The target is glycerol-3-phosphate cytidyltransferase from the Microgenomates group.

Target sequence: MKNKNNKYSLYYVAKMIKKQSNNKKVVMIGGSFDLIHVGHVRILEKAKKHGNILVVCLNSDAHIKTYKPAFRPIVSEMQRAEIVNNLKSVDYTFITESTEKGLYDLEIYNTLKPDVLILIKEKDRYKSRILTAKKLMGQFPDLKVIFIEPIYTDVSTTKIIEKILASQNTN

Starting minibinder: MTLKEMLEKLDDAMDKYLDPLYSDDKEKKEKYKKELEKVSKEGRKLADKTKPGKDKKELQQAVDNMALVLTDNSGISFVPAN

Predicted complex (target, then binder):
């Protein structure tokens, strides 16, 4: 278990939220937010509209390396956390401790007790996300889940990398 | 019916039931719900006839997932694209 007083630890964020009024609705959304772009900003703004406190569950470097190409993440988890935590829509950010479970680590829900979990309605992940949401809600009956449509833009982390690589070929 | 064929049939029925394209089409949603229920019963029967082991466990898990999908969706909501 990592340093509980780390600003981006689950424990620290949960403690800070407990100091707030009981009327505050806590919304959580997960993601990598590597090479942050306007698509990230827009989805976070949309997520914030569903509550008073927006918490970002940030994927650790170790977790990202389990499903992305070897050169990802481009930006380290501490730097990604600092960037995300300073966006206007984001109230708190914590870095996942789980390598494999990420956003679905039950310890997050036991500790933070979010009111709302935001999931993106992506075609290729929709079936698995519905199953996971139902399992979470079975264990945490007060949890609500909101599926938000993807926000499609002409920019993505992959496209940024591709454009940089292409520019090297013309130098 | 082979284990592979049954698993594919279950997955196919679940994909149709959960397809976002039909989320507002009550008639198609109900049709696919009934089909998933039917296929789930078939899967349960095959699981009951399957020897204890990896194949039985896999089939039982697939059928259990279908039962979970068929439960009420209260507490899940969907935000429109706009």
């Amino acid at each position: 278990m990592k340093n509980k007083n780390n600003k981006y630890s689950l424990y620290y964020v949960a403690k800070m939220i407990k100091k707030q009024s009981n009327n505050k609705k806590v919304v959580m959304i997960g993601g990598s937010f590597d090479l942050i772009h306007v698509g990230h900003v827009r989805i976070l703004e949309k997520a914030k509209k569903h509550g008073n406190i927006l918490v970002v569950c940030l994927n650790s470097d170790a977790h990202i390396k389990t499903y992305k190409p070897a050169f990802r993440p481009i930006v380290s988890e501490m730097q990604r956390a600092e960037i995300v935590n300073n966006l206007k829509s984001v109230d708190y950010t914590f870095i996942t401790e789980s390598t494999e479970k990420g956003l679905y680590d039950l310890e997050i829900y036991n500790t933070l007790k979010p009111d709302v979990l935001i999931l993106i309605k992506e075609k290729d992940r929709y079936k698995s996300r519905i199953l996971t949401a139902k399992k979470l809600m079975g264990q945490f009956p007060d949890l609500k889940v909101i599926f938000i449509e993807p926000i499609y833009t002409d920019v993505s982390t992959t496209k940024i990398i591709e454009k940089i690589l292409a520019s090297q070929n013309t130098n | 019916m082979t284990l592979k064929e049954m698993l594919e049939k279950l997955d196919d029925a679940m994909d149709k039931y959960l397809d976002p394209l039909y989320s507002d089409d009550k008639e198609k949603k109900e049709k696919y719900k009934k089909e998933l229920e039917k296929v789930s019963k078939e899967g349960r029967k095959l699981a009951d006839k399957t020897k204890p082991g990896k194949d039985k466990k896999e089939l039982q898990q697939a059928v259990d997932n279908m039962a979970l999908v068929l439960t009420d969706n209260s507490g899940i909501s969907f935000v429109p694209a706009n």

All structures and binding effects described here are computed predictions; none was measured at the bench.

## Candidate 1: N73 and A81

Swapping the binder's N73→D and A81→N leaves predicted binding essentially unchanged. D73 turns a hydrogen bond with target K134 into a salt bridge. N81 still rests against target E149 and adds hydrogen bonds to target K46 and the P150 backbone. These polar contacts bring no net gain, perhaps because water competes for them. The starting design remains the parent, the design on which the next swaps are made.

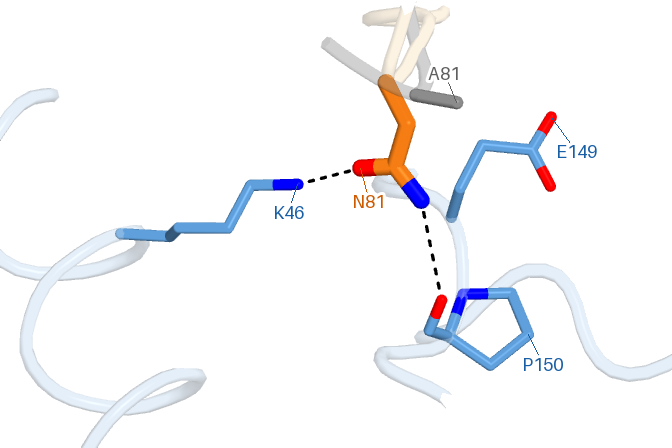
A81→N, with the old side chain gray, the new one orange, and target K46, E149 and P150 blue. Each close-up shows one of several predicted models, with close polar atoms joined by dashes; a bond that most other predictions lack is treated as absent in the text.

## Candidate 2: L18 and I76

With L18→M and I76→V, the modelled interface deteriorates sharply. In the parent, L18 on helix 1 lies against target K127 and I130, while I76 on the binder's strand meets target K134, M137 and F147. A more flexible methionine and a shorter valine could loosen both patches, but the candidate cannot be placed reliably, and it is dropped.

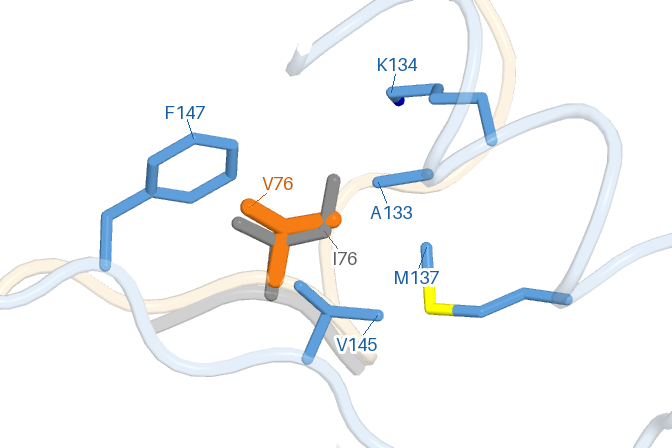
I76→V among target A133, K134, M137, V145 and F147.

## Candidate 3: N73 and A81

The loop swaps N73→L and A81→K have a strongly negative predicted effect. Leucine lacks the polar side chain with which N73 hydrogen-bonds to target K134. Lysine might seem a natural partner for target E149, which A81 touches, but there is no dependable model of the complex to check this against. The parent stands.

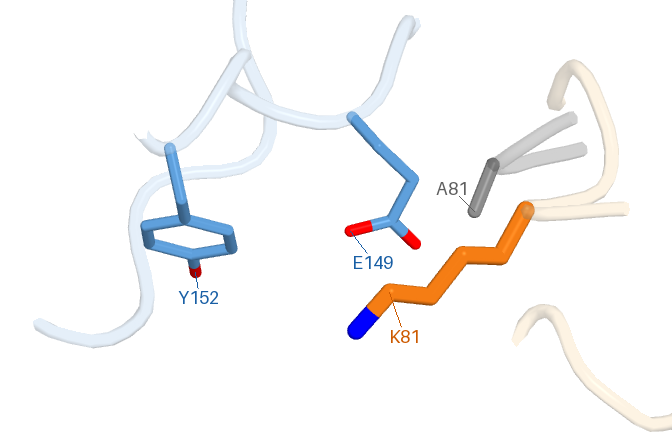
A81→K beside target E149 and Y152.

## Candidate 4: L68 and V79

Carrying L68→Y and V79→Y, this candidate is predicted to bind far more weakly. The parent's L68, on helix 3, leans on target K134 and K135, and V79, just past the strand, on target I146 and I148. Tyrosine may be too bulky at either site, though the binding geometry is too uncertain to tell. Neither swap is kept.

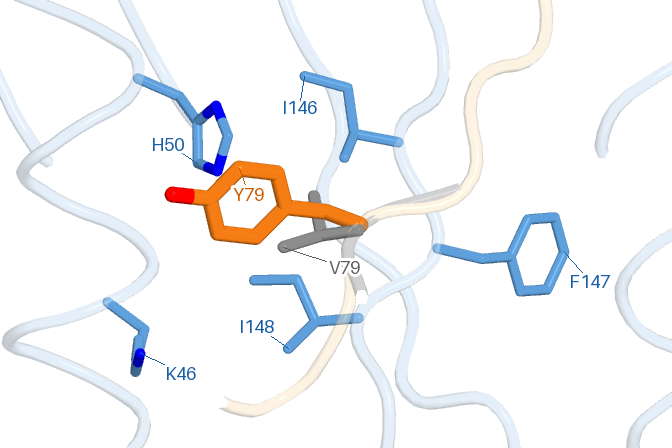
V79→Y with target K46, H50, I146, F147 and I148.

## Candidate 5: V69 and G75

V69→W with G75→R is inferior by the score. On helix 3, W69 trades valine's contacts with target L131 and K134 for I130. R75 keeps the loop's backbone bond to target V145 and adds hydrogen bonds to the target backbone at M137, F140, P141 and L143. However, binder P20 loses target K121 and Y126, and binder F78 also loses Y126. Those losses may outweigh the additions, and the parent stays.

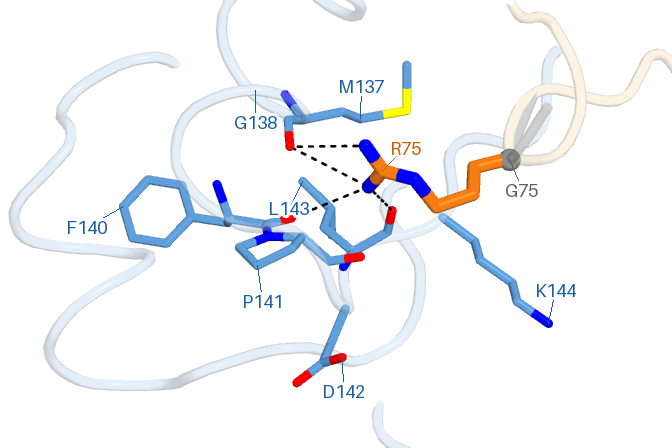
G75→R alongside target M137, G138 and F140 through K144.

## Candidate 6: L18 and P20

Two swaps in helix 1, L18→I and P20→Q, give a candidate predicted to bind more tightly. I18 retains target K127 and I130 and also reaches Y126. Q20 gives up proline's packing against target K121 and Y126 without finding a lasting partner. The benefit could come from the new packing or from removing a helical proline. Both swaps enter the new parent.

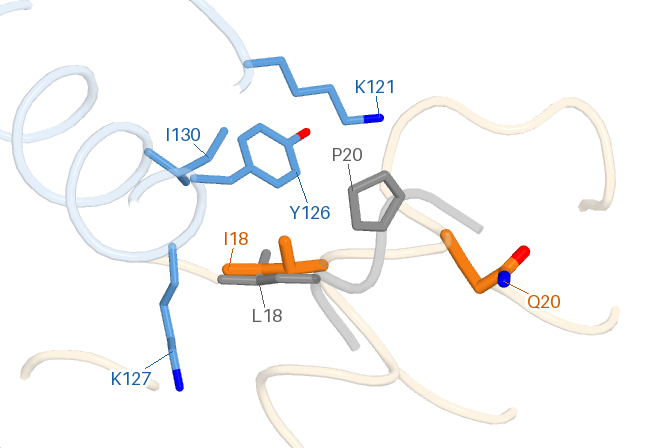
L18→I and P20→Q with target K121, Y126, K127 and I130.

## Candidate 7: I18

The single swap I18→R is far inferior by the score. Isoleucine lies against target Y126, K127 and I130, so arginine would bring a positive charge into a largely nonpolar patch beside a lysine. That mismatch is a likely cause, although no trustworthy placement emerges. The parent keeps I18.

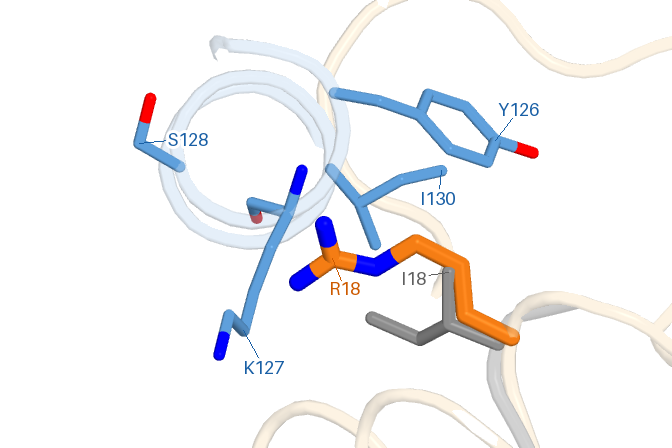
I18→R laid onto the parent's pose, with target Y126, K127, S128 and I130.

## Candidate 8: V79

With V79→G alone, the modelled interface deteriorates greatly. The parent's V79 makes backbone hydrogen bonds to target F147 and E149; glycine keeps only the first. The binder also shifts, and its I18 loses target K127. Glycine's flexibility probably loosens the backbone at the end of the strand, so valine stays.

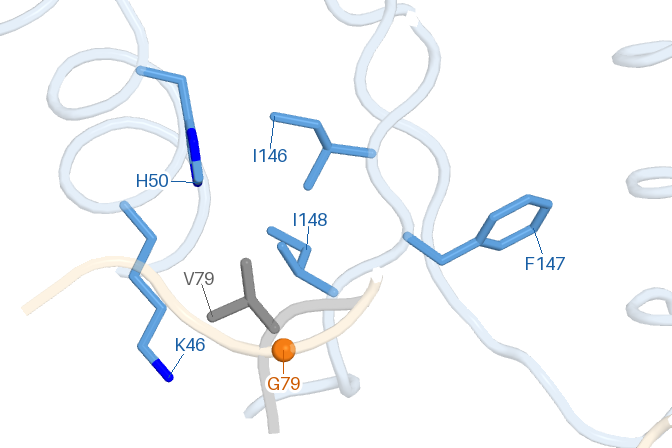
V79→G near target K46, H50, I146, F147 and I148.

## Candidate 9: L10 and I18

The predicted effect of L10→E and I18→L, both on helix 1, is positive. L10 had no stable partner on the target, whereas E10 forms a salt bridge with target K127, as binder D15 loses its own. The restored L18 packs against target Y126, K127 and I130 as isoleucine did, adding a backbone hydrogen bond to Y126. Glutamate may be well placed to pair with the lysine, but the two effects cannot be separated. This becomes the parent.

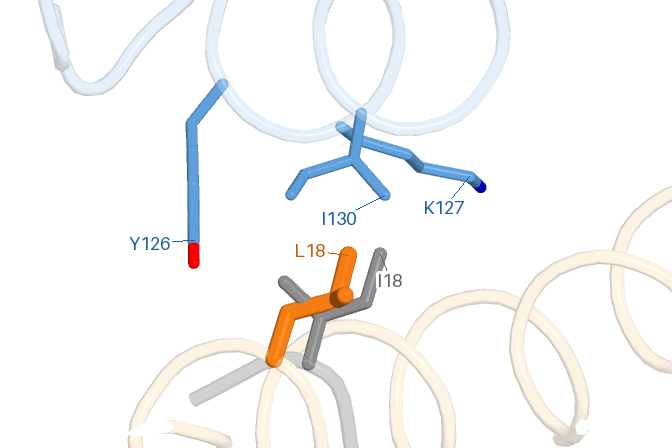
I18→L against target Y126, K127 and I130.

## Candidate 10: G75 and F78

Combining G75→A and F78→I gives weaker predicted binding. A75 preserves the backbone bond to target V145. On the strand, I78 still meets target F147 but exchanges K121 for Y126, and binder L68 loses its backbone bond to target K134. A flat ring may fit here better than a branched chain, though alanine could also carry a cost. Both are set aside.

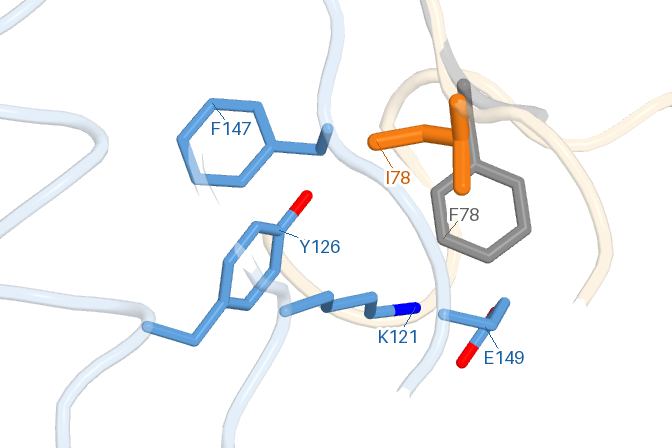
F78→I with target K121, Y126, F147 and E149.

## Candidate 11: D72 and F78

D72→E together with F78→G is much inferior by the score. In the parent, loop residue D72 makes a backbone hydrogen bond to target K134, and F78 covers target K121 and F147. Glycine removes that ring and favors strands poorly, making it the likelier culprit, but the modelled complex is too uncertain to confirm this. The parent is unchanged.

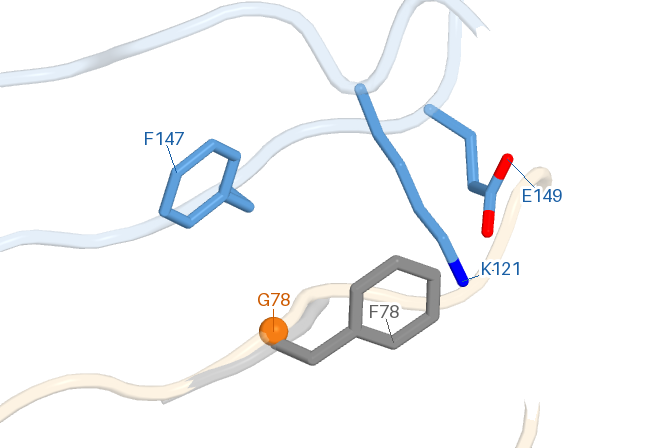
F78→G beside target K121, F147 and E149.

## Candidate 12: S77 and F78

When the strand takes S77→Y and F78→W, the modelled interface deteriorates. Y77 keeps its backbone pairing and adds packing against target K144 and I146. W78 holds target F147 but leaves K121 for E149. Meanwhile, backbone bonds from binder V79 to target E149 and from binder L18 to target Y126 disappear. The larger rings may disturb how the binder sits, and neither is retained.

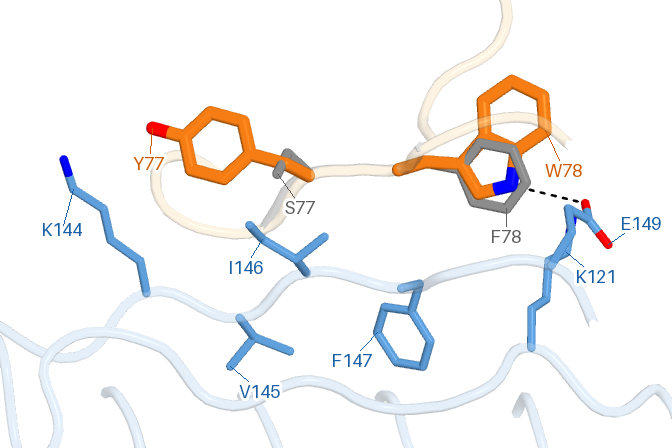
S77→Y and F78→W with target K121, K144 through F147, and E149.

## Candidate 13: L68 and V79

L68→M and V79→L have a large negative predicted effect. M68 reproduces leucine's contacts. L79 packs against target K46, H50, I146 and I148 but loses the backbone bond to E149, and binder T71 loses its backbone bond to target K134. As in the previous candidate, extra side-chain contact seems a poor trade for backbone hydrogen bonds. The parent stays.

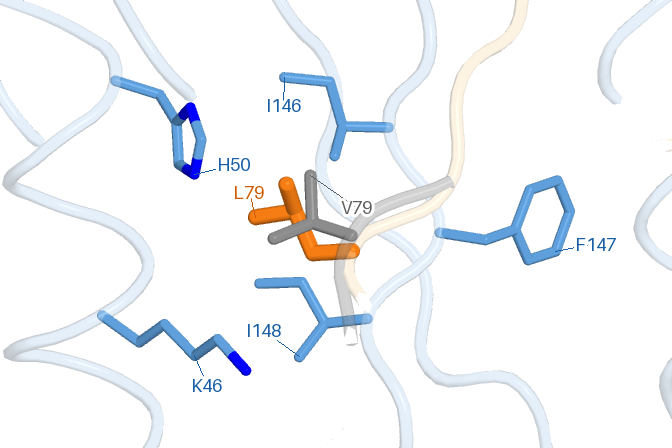
V79→L among target K46, H50, I146, F147 and I148.

## Candidate 14: D15

With D15→N in helix 1, the binder is predicted to bind more tightly. D15 has no persistent target contact in this parent, and N15 only grazes target K127. Packing against target L131 passes from binder L68 to binder M14. Removing a negative charge near the binder's E10 and D11 may ease repulsion along the helix, but the contacts do not clearly explain the gain. N15 is carried forward.

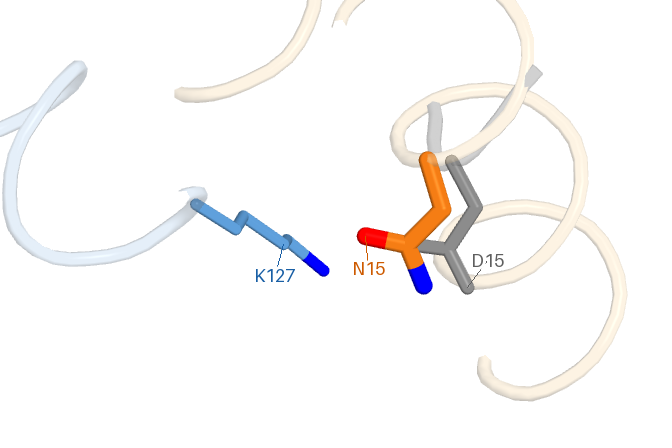
D15→N near target K127.

## Candidate 15: N73 and I76

The pair N73→M and I76→H is far inferior by the score. Methionine is a poor substitute in N73's hydrogen bond to target K134, and histidine puts a polar ring where I76 meets the hydrophobic target residues M137 and F147. Either could be responsible, since no convincing bound arrangement is found. Both are discarded.

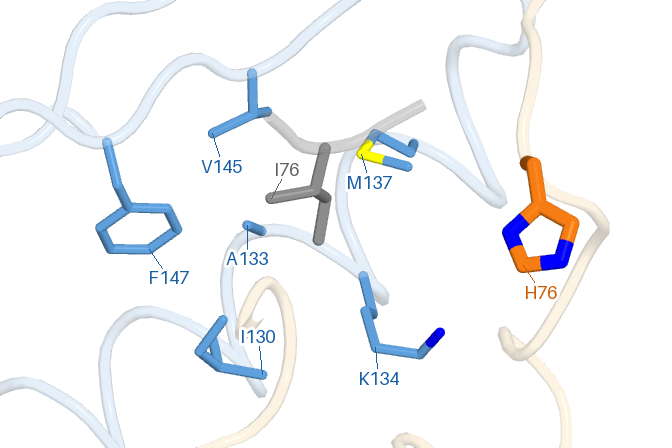
I76→H laid onto the parent's pose, with target I130, A133, K134, M137, V145 and F147.

## Candidate 16: D19 and Y22

With D19→E in helix 1 and Y22→P in the following loop, the modelled interface improves. Both positions only brush target Y126 before and after, and P22 also skims target K121. Such light contacts explain little; proline may instead steady the binder's own loop. The candidate becomes the parent.

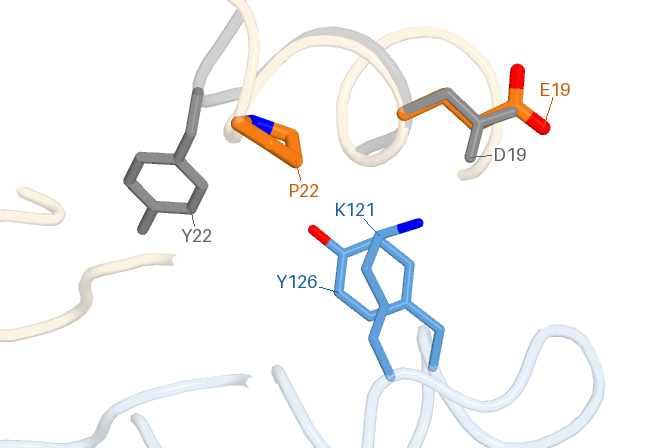
Y22→P and D19→E near target K121 and Y126.

## Candidate 17: L18 and A81

A binder with L18→S and A81→L is predicted to bind much more weakly. S18 still touches target Y126 but loses the backbone bond to it, along with the packing against K127 and I130. L81 lies more fully against target E149 than alanine did, and binder L21 picks up target I130. These additions apparently cannot replace leucine's nonpolar bulk at 18, and the parent is retained.

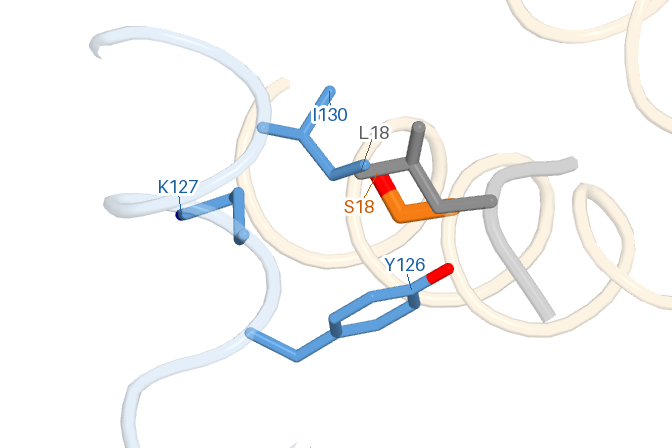
L18→S with target Y126, K127 and I130.

## Candidate 18: V69 and A81

For V69→E and A81→Y, the predicted effect is strongly negative. The parent's V69 sits at the fringe of target I130, L131 and K134, and its A81 just reaches target E149. A charge beside those hydrophobic residues could be costly, as could a large ring at 81, but without a reliable structure this is conjecture. Neither swap is adopted.

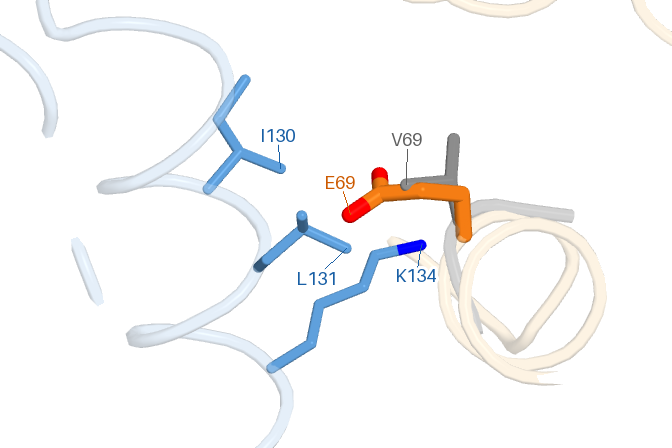
V69→E beside target I130, L131 and K134.

## What this target wants

The best design is candidate 16, far superior to the start by the score. It carries L10→E, D15→N, D19→E, P20→Q and Y22→P, with position 18 back at leucine.

Final sequence: MTLKEMLEKEDDAMNKYLEQLPSDDKEKKEKYKKELEKVSKEGRKLADKTKPGKDKKELQQAVDNMALVLTDNSGISFVPAN

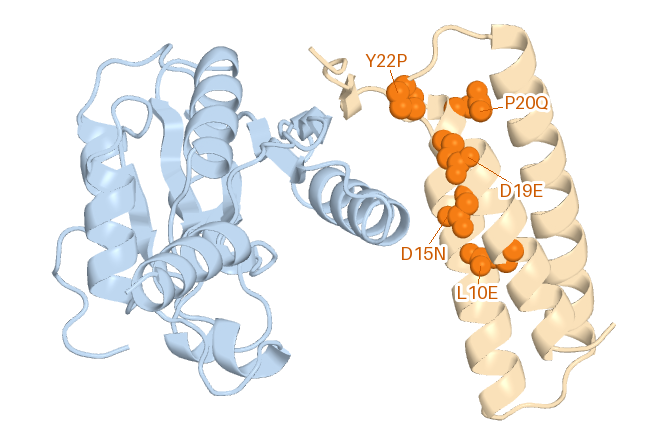
The whole final complex, with the target pale blue, the binder pale orange, and side chains that differ from the start as orange spheres.

The predictions favor a binder whose G75, S77 and V79 pair backbone to backbone with the target strand at V145 and F147. Along this stretch they prefer a branched hydrophobic I76 against target I130, K134, M137 and F147, a phenyl ring at 78 against target Y126 and F147, and a compact valine at 79.

Facing the target helix, they favor acidic E10 and D11 paired with target K127, a neutral asparagine at 15, and leucine or isoleucine at 18 against target Y126, K127 and I130. Binder M14, N65 and L68 cover target L131, while the loop from T71 to N73 hydrogen-bonds to target K134.

All the predicted gains come from helix 1 and the loop after it. The models disfavor arginine at 18 and glycine at 79. Paired swaps also argue, less directly, against serine at 18, replacing I76 or F78, and adding bulk along the strand when it costs backbone hydrogen bonds.